An antibody approaching this site on a CsbD family protein faced a mixed chemical problem. Helices rich in glutamate and glutamine lay beside basic and aromatic side chains and a loop in which glycines flanked an isoleucine. The binder had to accommodate both kinds of charge while fitting closely against the nonpolar patches.

Target sequence: MNWDKIEGNWKQMKGDVKTRWGKLTDDQLDVIDGKREKLAGQLQESYGIGREEAEQQIKEFEDSSR

Starting antibody Fv: VH: EVQLVESGGGLVKPGGSLRLSCAASGFTFSDFIMNWVRQAPGKGLEWVGRIQKKRFGAPTDYAAPVKGRFTISRDDSKNTLYLQMNSLKSEDTAVYYCTTKDFSDDRGYSKDYWGQGTLVTVSS VL: QSVLTQPPSVSGAPGQRVTISCTGSSSNIGRGAFVYWYQQLPGTAPKLIIYGNNKRPSGVPDRFSASKSGPSASLAITGLQAEDEADYYCQSLDASLGGVWVFGTGTKVTVL

Folding the sequences together gives this model.
């Protein structure tokens, strides 16, 4: 699945995102609102990782999602 | 220049307690997630735990062997990280390091900061 | 404890190439977590020599290189020198442990 589909289905995808990244809160998921760039920034903050690492994790999630 | 300086290590009997400190300078301490890592003599590196930034409530995560016995805290006004170690066991004998990764460079460059370590010996 | 697995030791003569494997799982390296490599000389704190799977911090010689494939990573040291005799650790994030750090079991490099 590509990110355009994930963003278009954000309400349904929020649960999978929260399962994948358990440090994200519901309020943070609402601010993200399906935007890949905002998810990457929040992952950097919550997990203490660099931008490229956050993007790689998002790519793995994208590739594994339907 | 960034510095992390651990202190408070020493000899303690099993069941005892110690509090380690890590004094930070040269960076904005409040902007960093901080980690404790330990290394038993002749053994490998083992992650102990971390503490999140205070603006997010400073939640903590711990490795299973220390959960319930160790407590990480931070005092951002003193630029100091703490590790309270209770119910110490001989398995806790190690050099304890405080450490963090710095991603503030716009190029996404990863840079590590490590202290010199402080030795904790738990022995009868 | 679930960790990244490394051979306990490798050795080589001066000038040779050695490689150190780091075998992870789908909960860490195989899930897109980056691999970091540390060199630890006796009696010192670990020093970062590889970040972001394959990048070198300033001051690390280009004879150190690394790669990642699936759930595994590898560090290579070419032109082996006596000063490379140290312990080496890989490190990544592990999702099954709550998105926290895990270290490899460590590899002692001996220069013959």
């Amino acid at each position: 699945m590509n990110w355009d589909k994930i963003e278009g289905n954000w309400k349904q995808m929020k649960g999978d995102v929260k399962t994948r990244w358990g440090k994200l809160t519901d309020d943070q998921l609402d601010v993200i609102d399906g935007k890949r760039e905002k998810l990457a920034g929040q992952l950097q903050e919550s997990y203490g990782i660099g931008r490229e690492e956050a993007e790689q994790q998002i790519k793995e999630f994208e590739d594994s999602s339907r | 220049e960034v510095q992390l300086v651990e202190s408070g290590g020493g000899l303690v009997k099993p069941g005892g307690s110690l509090r380690l400190s890590c004094a930070a300078s040269g960076f904005t301490f409040s902007d960093f997630i901080m980690n404790w890592v330990r290394q038993a003599p002749g053994k490998g590196l083992e992650w102990v735990g971390r503490i999140q930034k205070k603006r997010f409530g400073a939640p903590t995560d711990y490795a299973a062997p220390v959960k319930g016995r160790f407590t990480i805290s931070r005092d951002d006004s003193k630029n100091t990280l703490y590790l309270q170690m209770n119910s110490l066991k001989s398995e806790d004998t190690a050099v304890y390091y405080c450490t963090t990764k710095d991603f503030s460079d716009d190029r996404g460059y990863s840079k590590d900061y490590w202290g010199q370590g402080t030795l904790v010996t738990v022995s009868s | 404890q679930s960790v990244l697995t490394q051979p306990p030791s490798v050795s080589g003569a001066p000038g040779q190439r050695v490689t150190i494997s780091c075998t992870g799982s789908s909960s860490n390296i195989g899930r897109g977590a980056f691999v970091y490599w540390y060199q630890q000389l006796p009696g010192t704190a670990p020093k970062l020599i590889i970040y972001g799977n394959n990048k070198r911090p300033s001051g690390v010689p280009d004879r150190f290189s690394a790669s990642k494939s699936g759930p595994s990573a590898s560090l290579a040291i070419t032109g082996l020198q006596a000063e490379d005799e140290a312990d080496y650790y890989c490190q990544s994030l592990d999702a099954s442990l709550g998105g926290v750090w895990v270290f490899g079991t460590g590899t002692k490099v001996t220069v013959l």

Every structure here was modelled, and every gain, loss or unchanged result was a computed estimate, not a measurement. Residues are numbered sequentially along each chain, and binder positions are marked heavy or light.

At the start, heavy K53 and R55 formed salt bridges with target E45, heavy D61 with target K23, and light K55 with target E52. Heavy F103 lay against the target's G48–G50 loop, and light F34 against a target helix. Each variant was compared with the parent sequence, the best design up to that point.

## Heavy 102 and light 34

With D to V at heavy position 102 and F to D at light position 34, the binder was predicted to bind far worse. Heavy D102 had no stable target contact, but light F34 had rested on target E52, E53 and Q56. Aspartate plausibly brought repulsion to this acidic patch, although the variant had no reliable pose and neither change was tested alone.

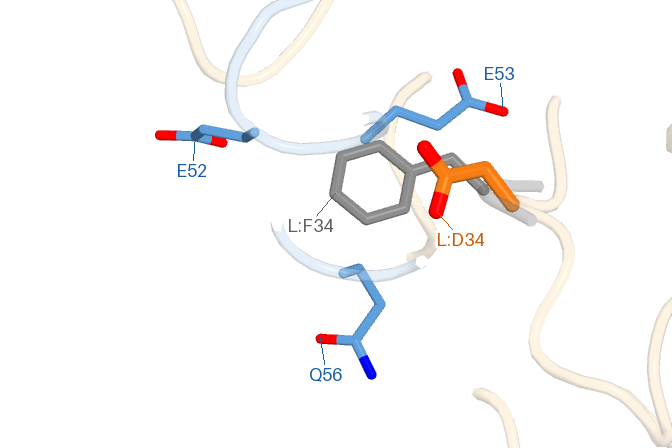
F to D at light position 34, laid onto the parent's pose near target E52, E53 and Q56, with the old side chain gray, the new one orange and target residues blue. Here and below, any dashes link polar atoms that lie close in one sampled model; a bond that most other predictions lack is treated as absent in the text.

## Light 31

Changing R to Y at light position 31 seemed to leave predicted affinity about where it was. Tyrosine kept the packing and backbone hydrogen bond with target R20, removed the nearby like charge, and added packing and a hydrogen bond with target Q57. These apparent advantages brought no clear gain, so the parent sequence stayed.

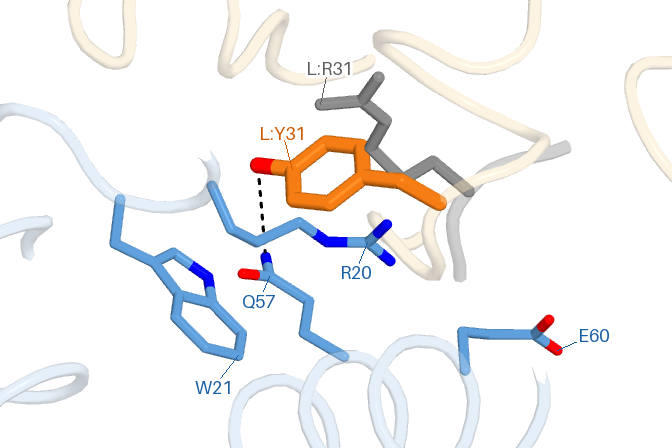
R to Y at light position 31, with target R20, W21, Q57 and E60.

## Heavy 55 and light 31

Once the binder acquired R to T at heavy position 55 and R to A at light position 31, the modelled complex was far more stable. Heavy T55 gave up the salt bridge to target E45, while light A31 kept its contacts with target R20 without the like charge. Elsewhere, heavy R50 lost a hydrogen bond to target S46, heavy I33 settled against target G48, and light A95 gained packing and a backbone hydrogen bond with target Y47.

The binder may have seated better, though neither change could be credited alone. Charge relief was an incomplete explanation, since tyrosine had offered it too. Both changes entered the parent sequence.

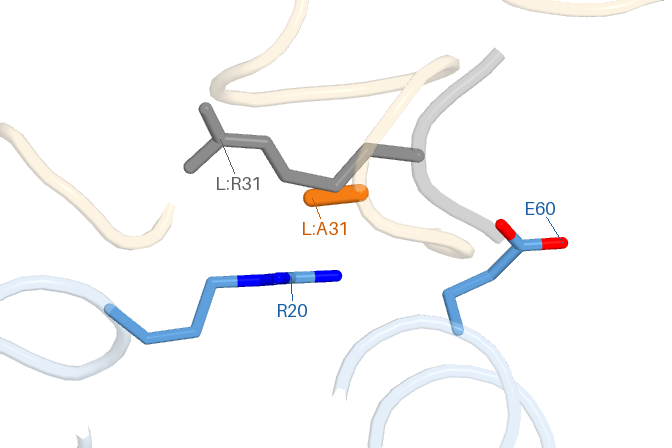
R to A at light position 31, with target R20 and E60.

## Heavy 103 and light 34

For F to L at heavy position 103 with F to N at light position 34, binding was expected to fall sharply. The heavy ring had covered target I49 and G50, and the light ring target E52, E53 and Q56. Losing both may have removed too much packing, but no dependable pose emerged to show which mattered.

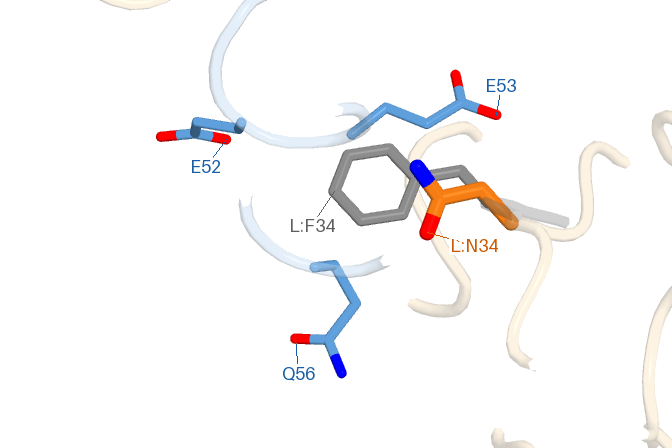
F to N at light position 34, laid onto the parent's pose near target E52, E53 and Q56.

## Light 95 and 99

Changing A to T at light position 95 and G to D at light position 99 hurt predicted binding badly. Light A95 had engaged target Y47, while light G99 only grazed target K23 and Y47. No convincing pose remained. A branched side chain or the loss of glycine's flexibility might have disturbed CDR-L3.

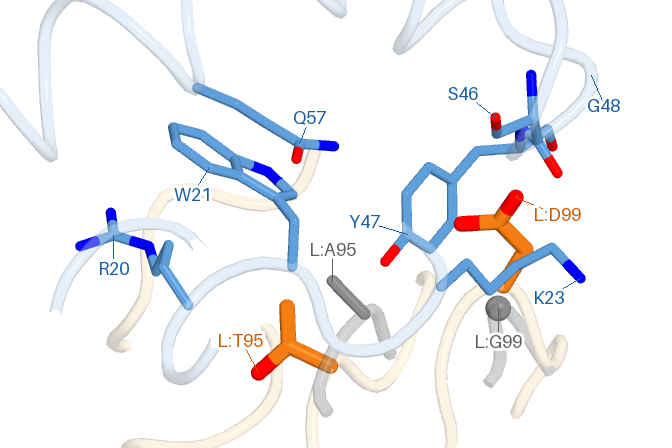
A to T at light position 95 and G to D at light position 99, laid onto the parent's pose near target R20, W21, K23 and Y47.

## Heavy 52

Q to N at heavy position 52, in CDR-H2, had an essentially neutral influence on computed binding. The shorter amide still hydrogen-bonded to the backbone of target E45, suggesting that either length served. The parent sequence kept glutamine.

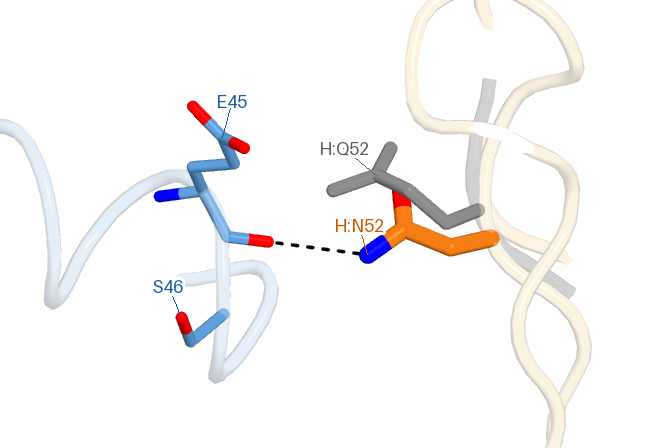
Q to N at heavy position 52, with target E45 and S46.

## Light 33

With A to G at light position 33, the model indicated much weaker binding. Both residues merely brushed target E53 and Q57, but light A31 lost its packing on target R20, and light A95 its contacts with target Y47. Glycine perhaps loosened CDR-L1 and unsettled its neighbors.

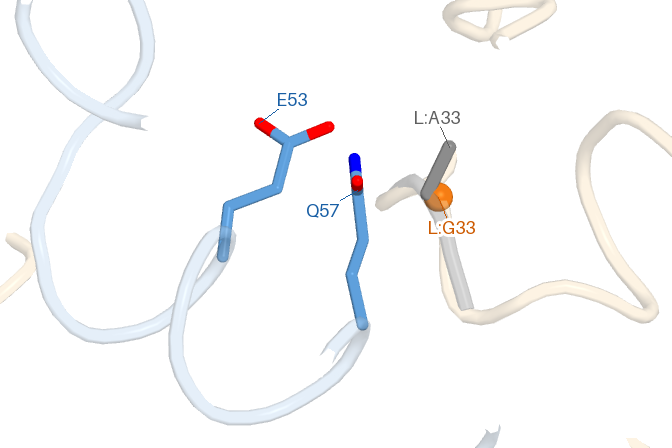
A to G at light position 33, with target E53 and Q57.

## Heavy 107 and light 33

R to V at heavy position 107 with A to R at light position 33 appeared to leave predicted affinity far lower. Heavy R107 had only skimmed target E52, and light A33 target E53 and Q57. Those faint contacts did not explain why no reliable pose survived, though arginine may have been too large for light position 33.

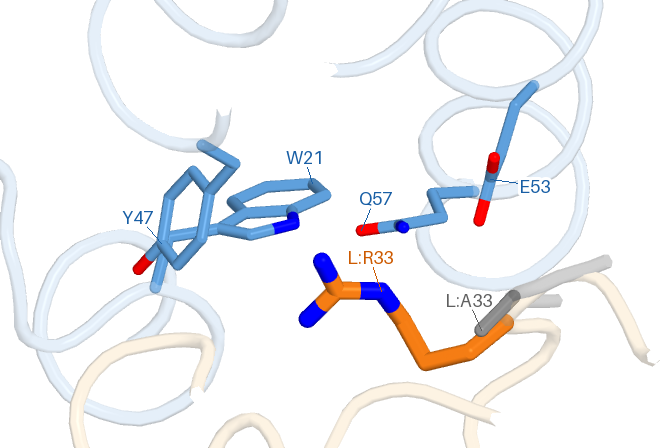
A to R at light position 33, laid onto the parent's pose near target W21, Y47, E53 and Q57.

## Heavy 33

When the binder took on I to Y at heavy position 33, the predicted complex became much less stable. This CDR-H1 isoleucine had rested on target G48, and tyrosine yielded no trustworthy pose. Glycine lets a partner approach the backbone closely, so there was probably little room for a ring.

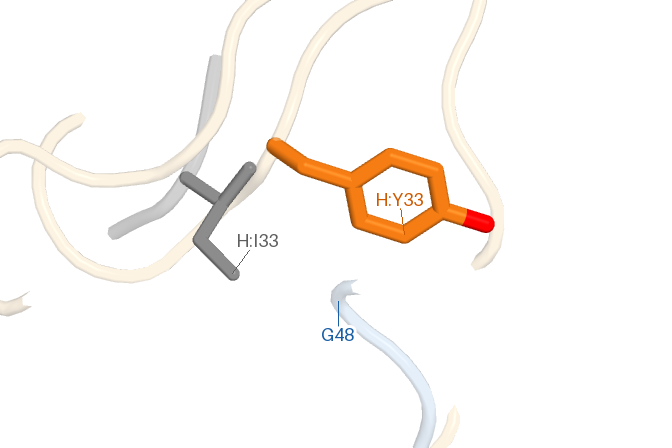
I to Y at heavy position 33, with target G48.

## Heavy 103 and light 95

For F to L at heavy position 103 with A to Y at light position 95, the model expected binding to drop steeply. Light Y95 packed against target W21, Y47 and Q57 and hydrogen-bonded to Q57, but lost the backbone bond to Y47. Heavy L103 made no lasting contact, light L93 moved from target Y47 to I49, and light A31 stopped packing on target R20. The bulky tyrosine may have displaced the binder, but the pairing left the cause uncertain.

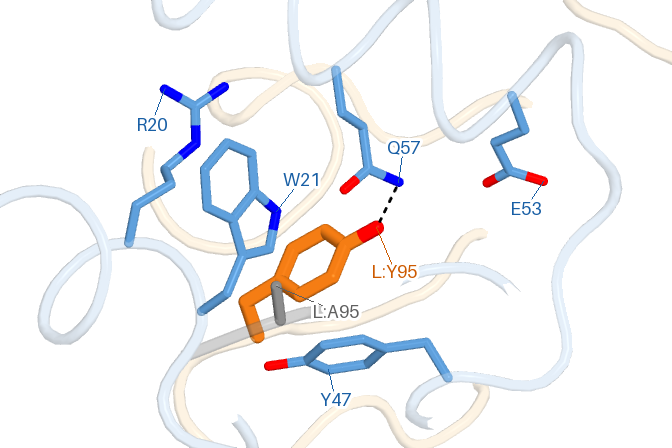
A to Y at light position 95, with target R20, W21, Y47, E53 and Q57.

## Heavy 103 and light 34 again

Changing F to Y at heavy position 103 and F to N at light position 34 greatly harmed predicted binding. The former contacts with the target's loop and helix gave way to an uncertain pose. Asparagine had now failed beside both leucine and an aromatic ring at heavy position 103, casting suspicion on the light change without isolating it.

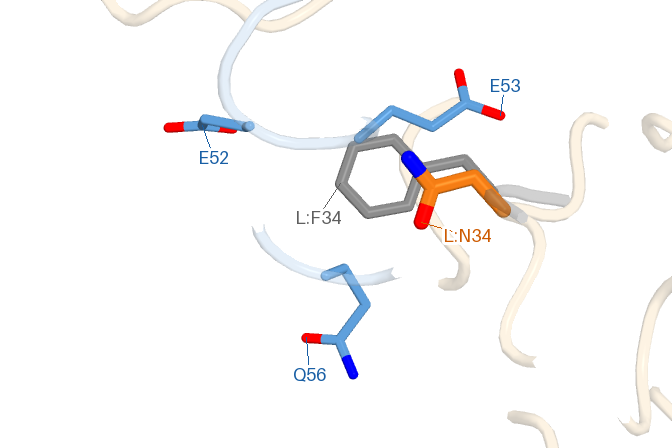
F to N at light position 34, laid onto the parent's pose near target E52, E53 and Q56.

## Light 95

A to L at light position 95, within CDR-L3, favored binding in the model. Alanine had engaged only target Y47, whereas leucine packed against target R20, W21, Y47 and Q57. Filling this space with a nonpolar side chain apparently outweighed losing the backbone bond to Y47 and the packing of light A31 on target R20. Leucine joined the parent sequence.

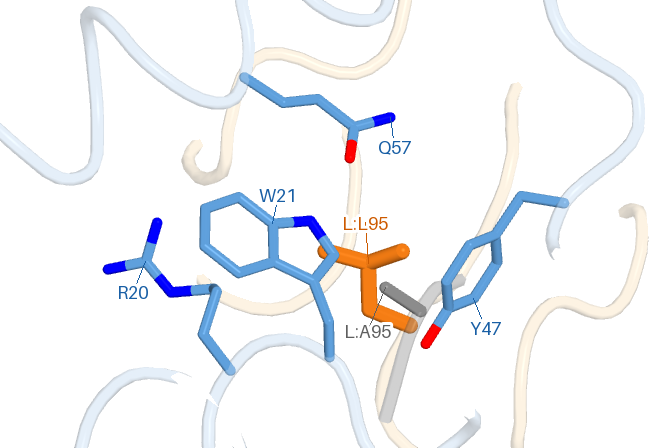
A to L at light position 95, with target R20, W21, Y47 and Q57.

## Light 30 and 95

With G to P at light position 30 and L to I at light position 95, predicted binding was much poorer. Proline, like glycine, scarcely reached target E60. Isoleucine kept packing on target W21, Y47 and Q57 but not R20, and light G32 and N53 lost hydrogen bonds to target Q56. Either proline's rigidity or isoleucine's different branching could have been responsible.

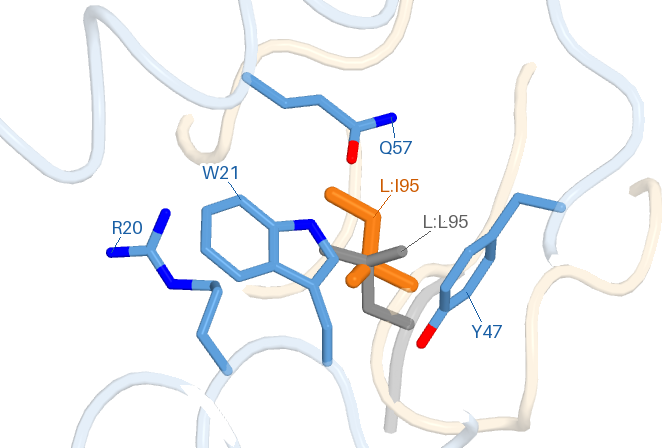
L to I at light position 95, with target R20, W21, Y47 and Q57.

## Heavy 52 and light 34

Q to N at heavy position 52 with F to L at light position 34 left computed affinity much lower. Heavy N52 bonded to the backbone of target Q44 and E45. Light L34 packed on target E53, Q56 and Q57, but lost contact with E52 and the backbone bond to E53.

The pose shifted, adding some heavy-chain packing but separating heavy F103 from target I49 and breaking hydrogen bonds to target Q56. Since the heavy change had been neutral in an earlier parent sequence, losing the light-chain ring was the likelier cause.

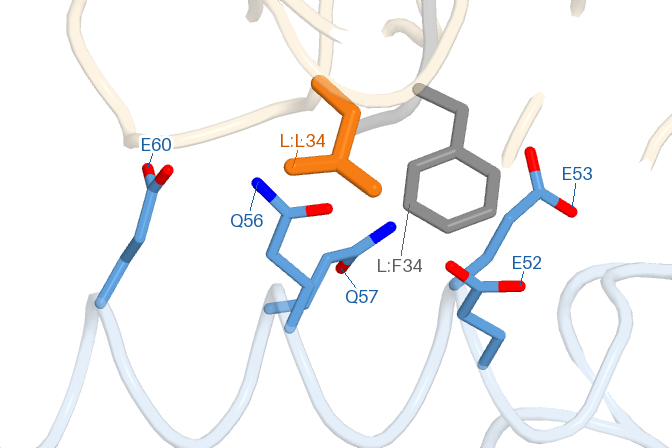
F to L at light position 34, with target E52, E53, Q56, Q57 and E60.

## Heavy 103 and light 33

After the binder acquired F to L at heavy position 103 and A to S at light position 33, the modelled complex was more stable. Heavy L103 kept packing on target I49 and G50, though not G48. Light S33 turned a glancing contact into a hydrogen bond with target Q57. Meanwhile, heavy R50 no longer sat close to the like charge of target K23, and light Y36 lost its bond to target E53.

Serine's small polar side chain plausibly suited the neighboring amide, but neither change was isolated. Both were kept, showing that heavy L103 was acceptable in this context.

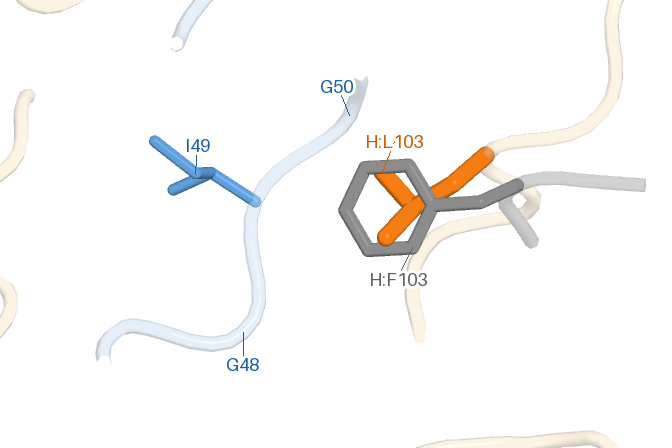
F to L at heavy position 103, with target G48, I49 and G50.

## What the predictions favored

That last variant was the best overall, with a confidently modelled interface and predicted binding far stronger than at the start. It carried heavy T55 and L103 and light A31, S33 and L95.

Final sequence: VH: EVQLVESGGGLVKPGGSLRLSCAASGFTFSDFIMNWVRQAPGKGLEWVGRIQKKTFGAPTDYAAPVKGRFTISRDDSKNTLYLQMNSLKSEDTAVYYCTTKDLSDDRGYSKDYWGQGTLVTVSS VL: QSVLTQPPSVSGAPGQRVTISCTGSSSNIGAGSFVYWYQQLPGTAPKLIIYGNNKRPSGVPDRFSASKSGPSASLAITGLQAEDEADYYCQSLDLSLGGVWVFGTGTKVTVL

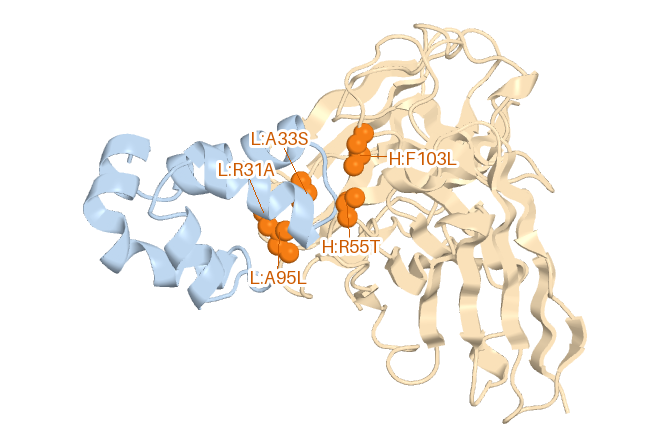
The whole final complex, with the target pale blue, the binder pale orange and side chains that differ from the start as orange spheres.

The predictions favored close nonpolar packing: leucine at light position 95 against target R20, W21, Y47 and Q57, light L93 on target Y47, and heavy I33 and a hydrophobic residue at heavy position 103 along the G48–G50 loop. They also favored keeping light F34 on target E52, E53 and Q56, since every variant replacing it did badly, although always alongside another change.

Polar support came from a small hydrogen-bonding residue at light position 33 facing target Q57, and an amide at heavy position 52 reaching target E45, on which heavy F56 also packed. Salt bridges persisted from heavy D61 to target K23 and from light K55 to target E52, whereas the arginines at heavy position 55 and light position 31 were dispensable. The clearest things to avoid were tyrosine's bulk at heavy position 33 and glycine at light position 33, each enough on its own to weaken predicted binding greatly.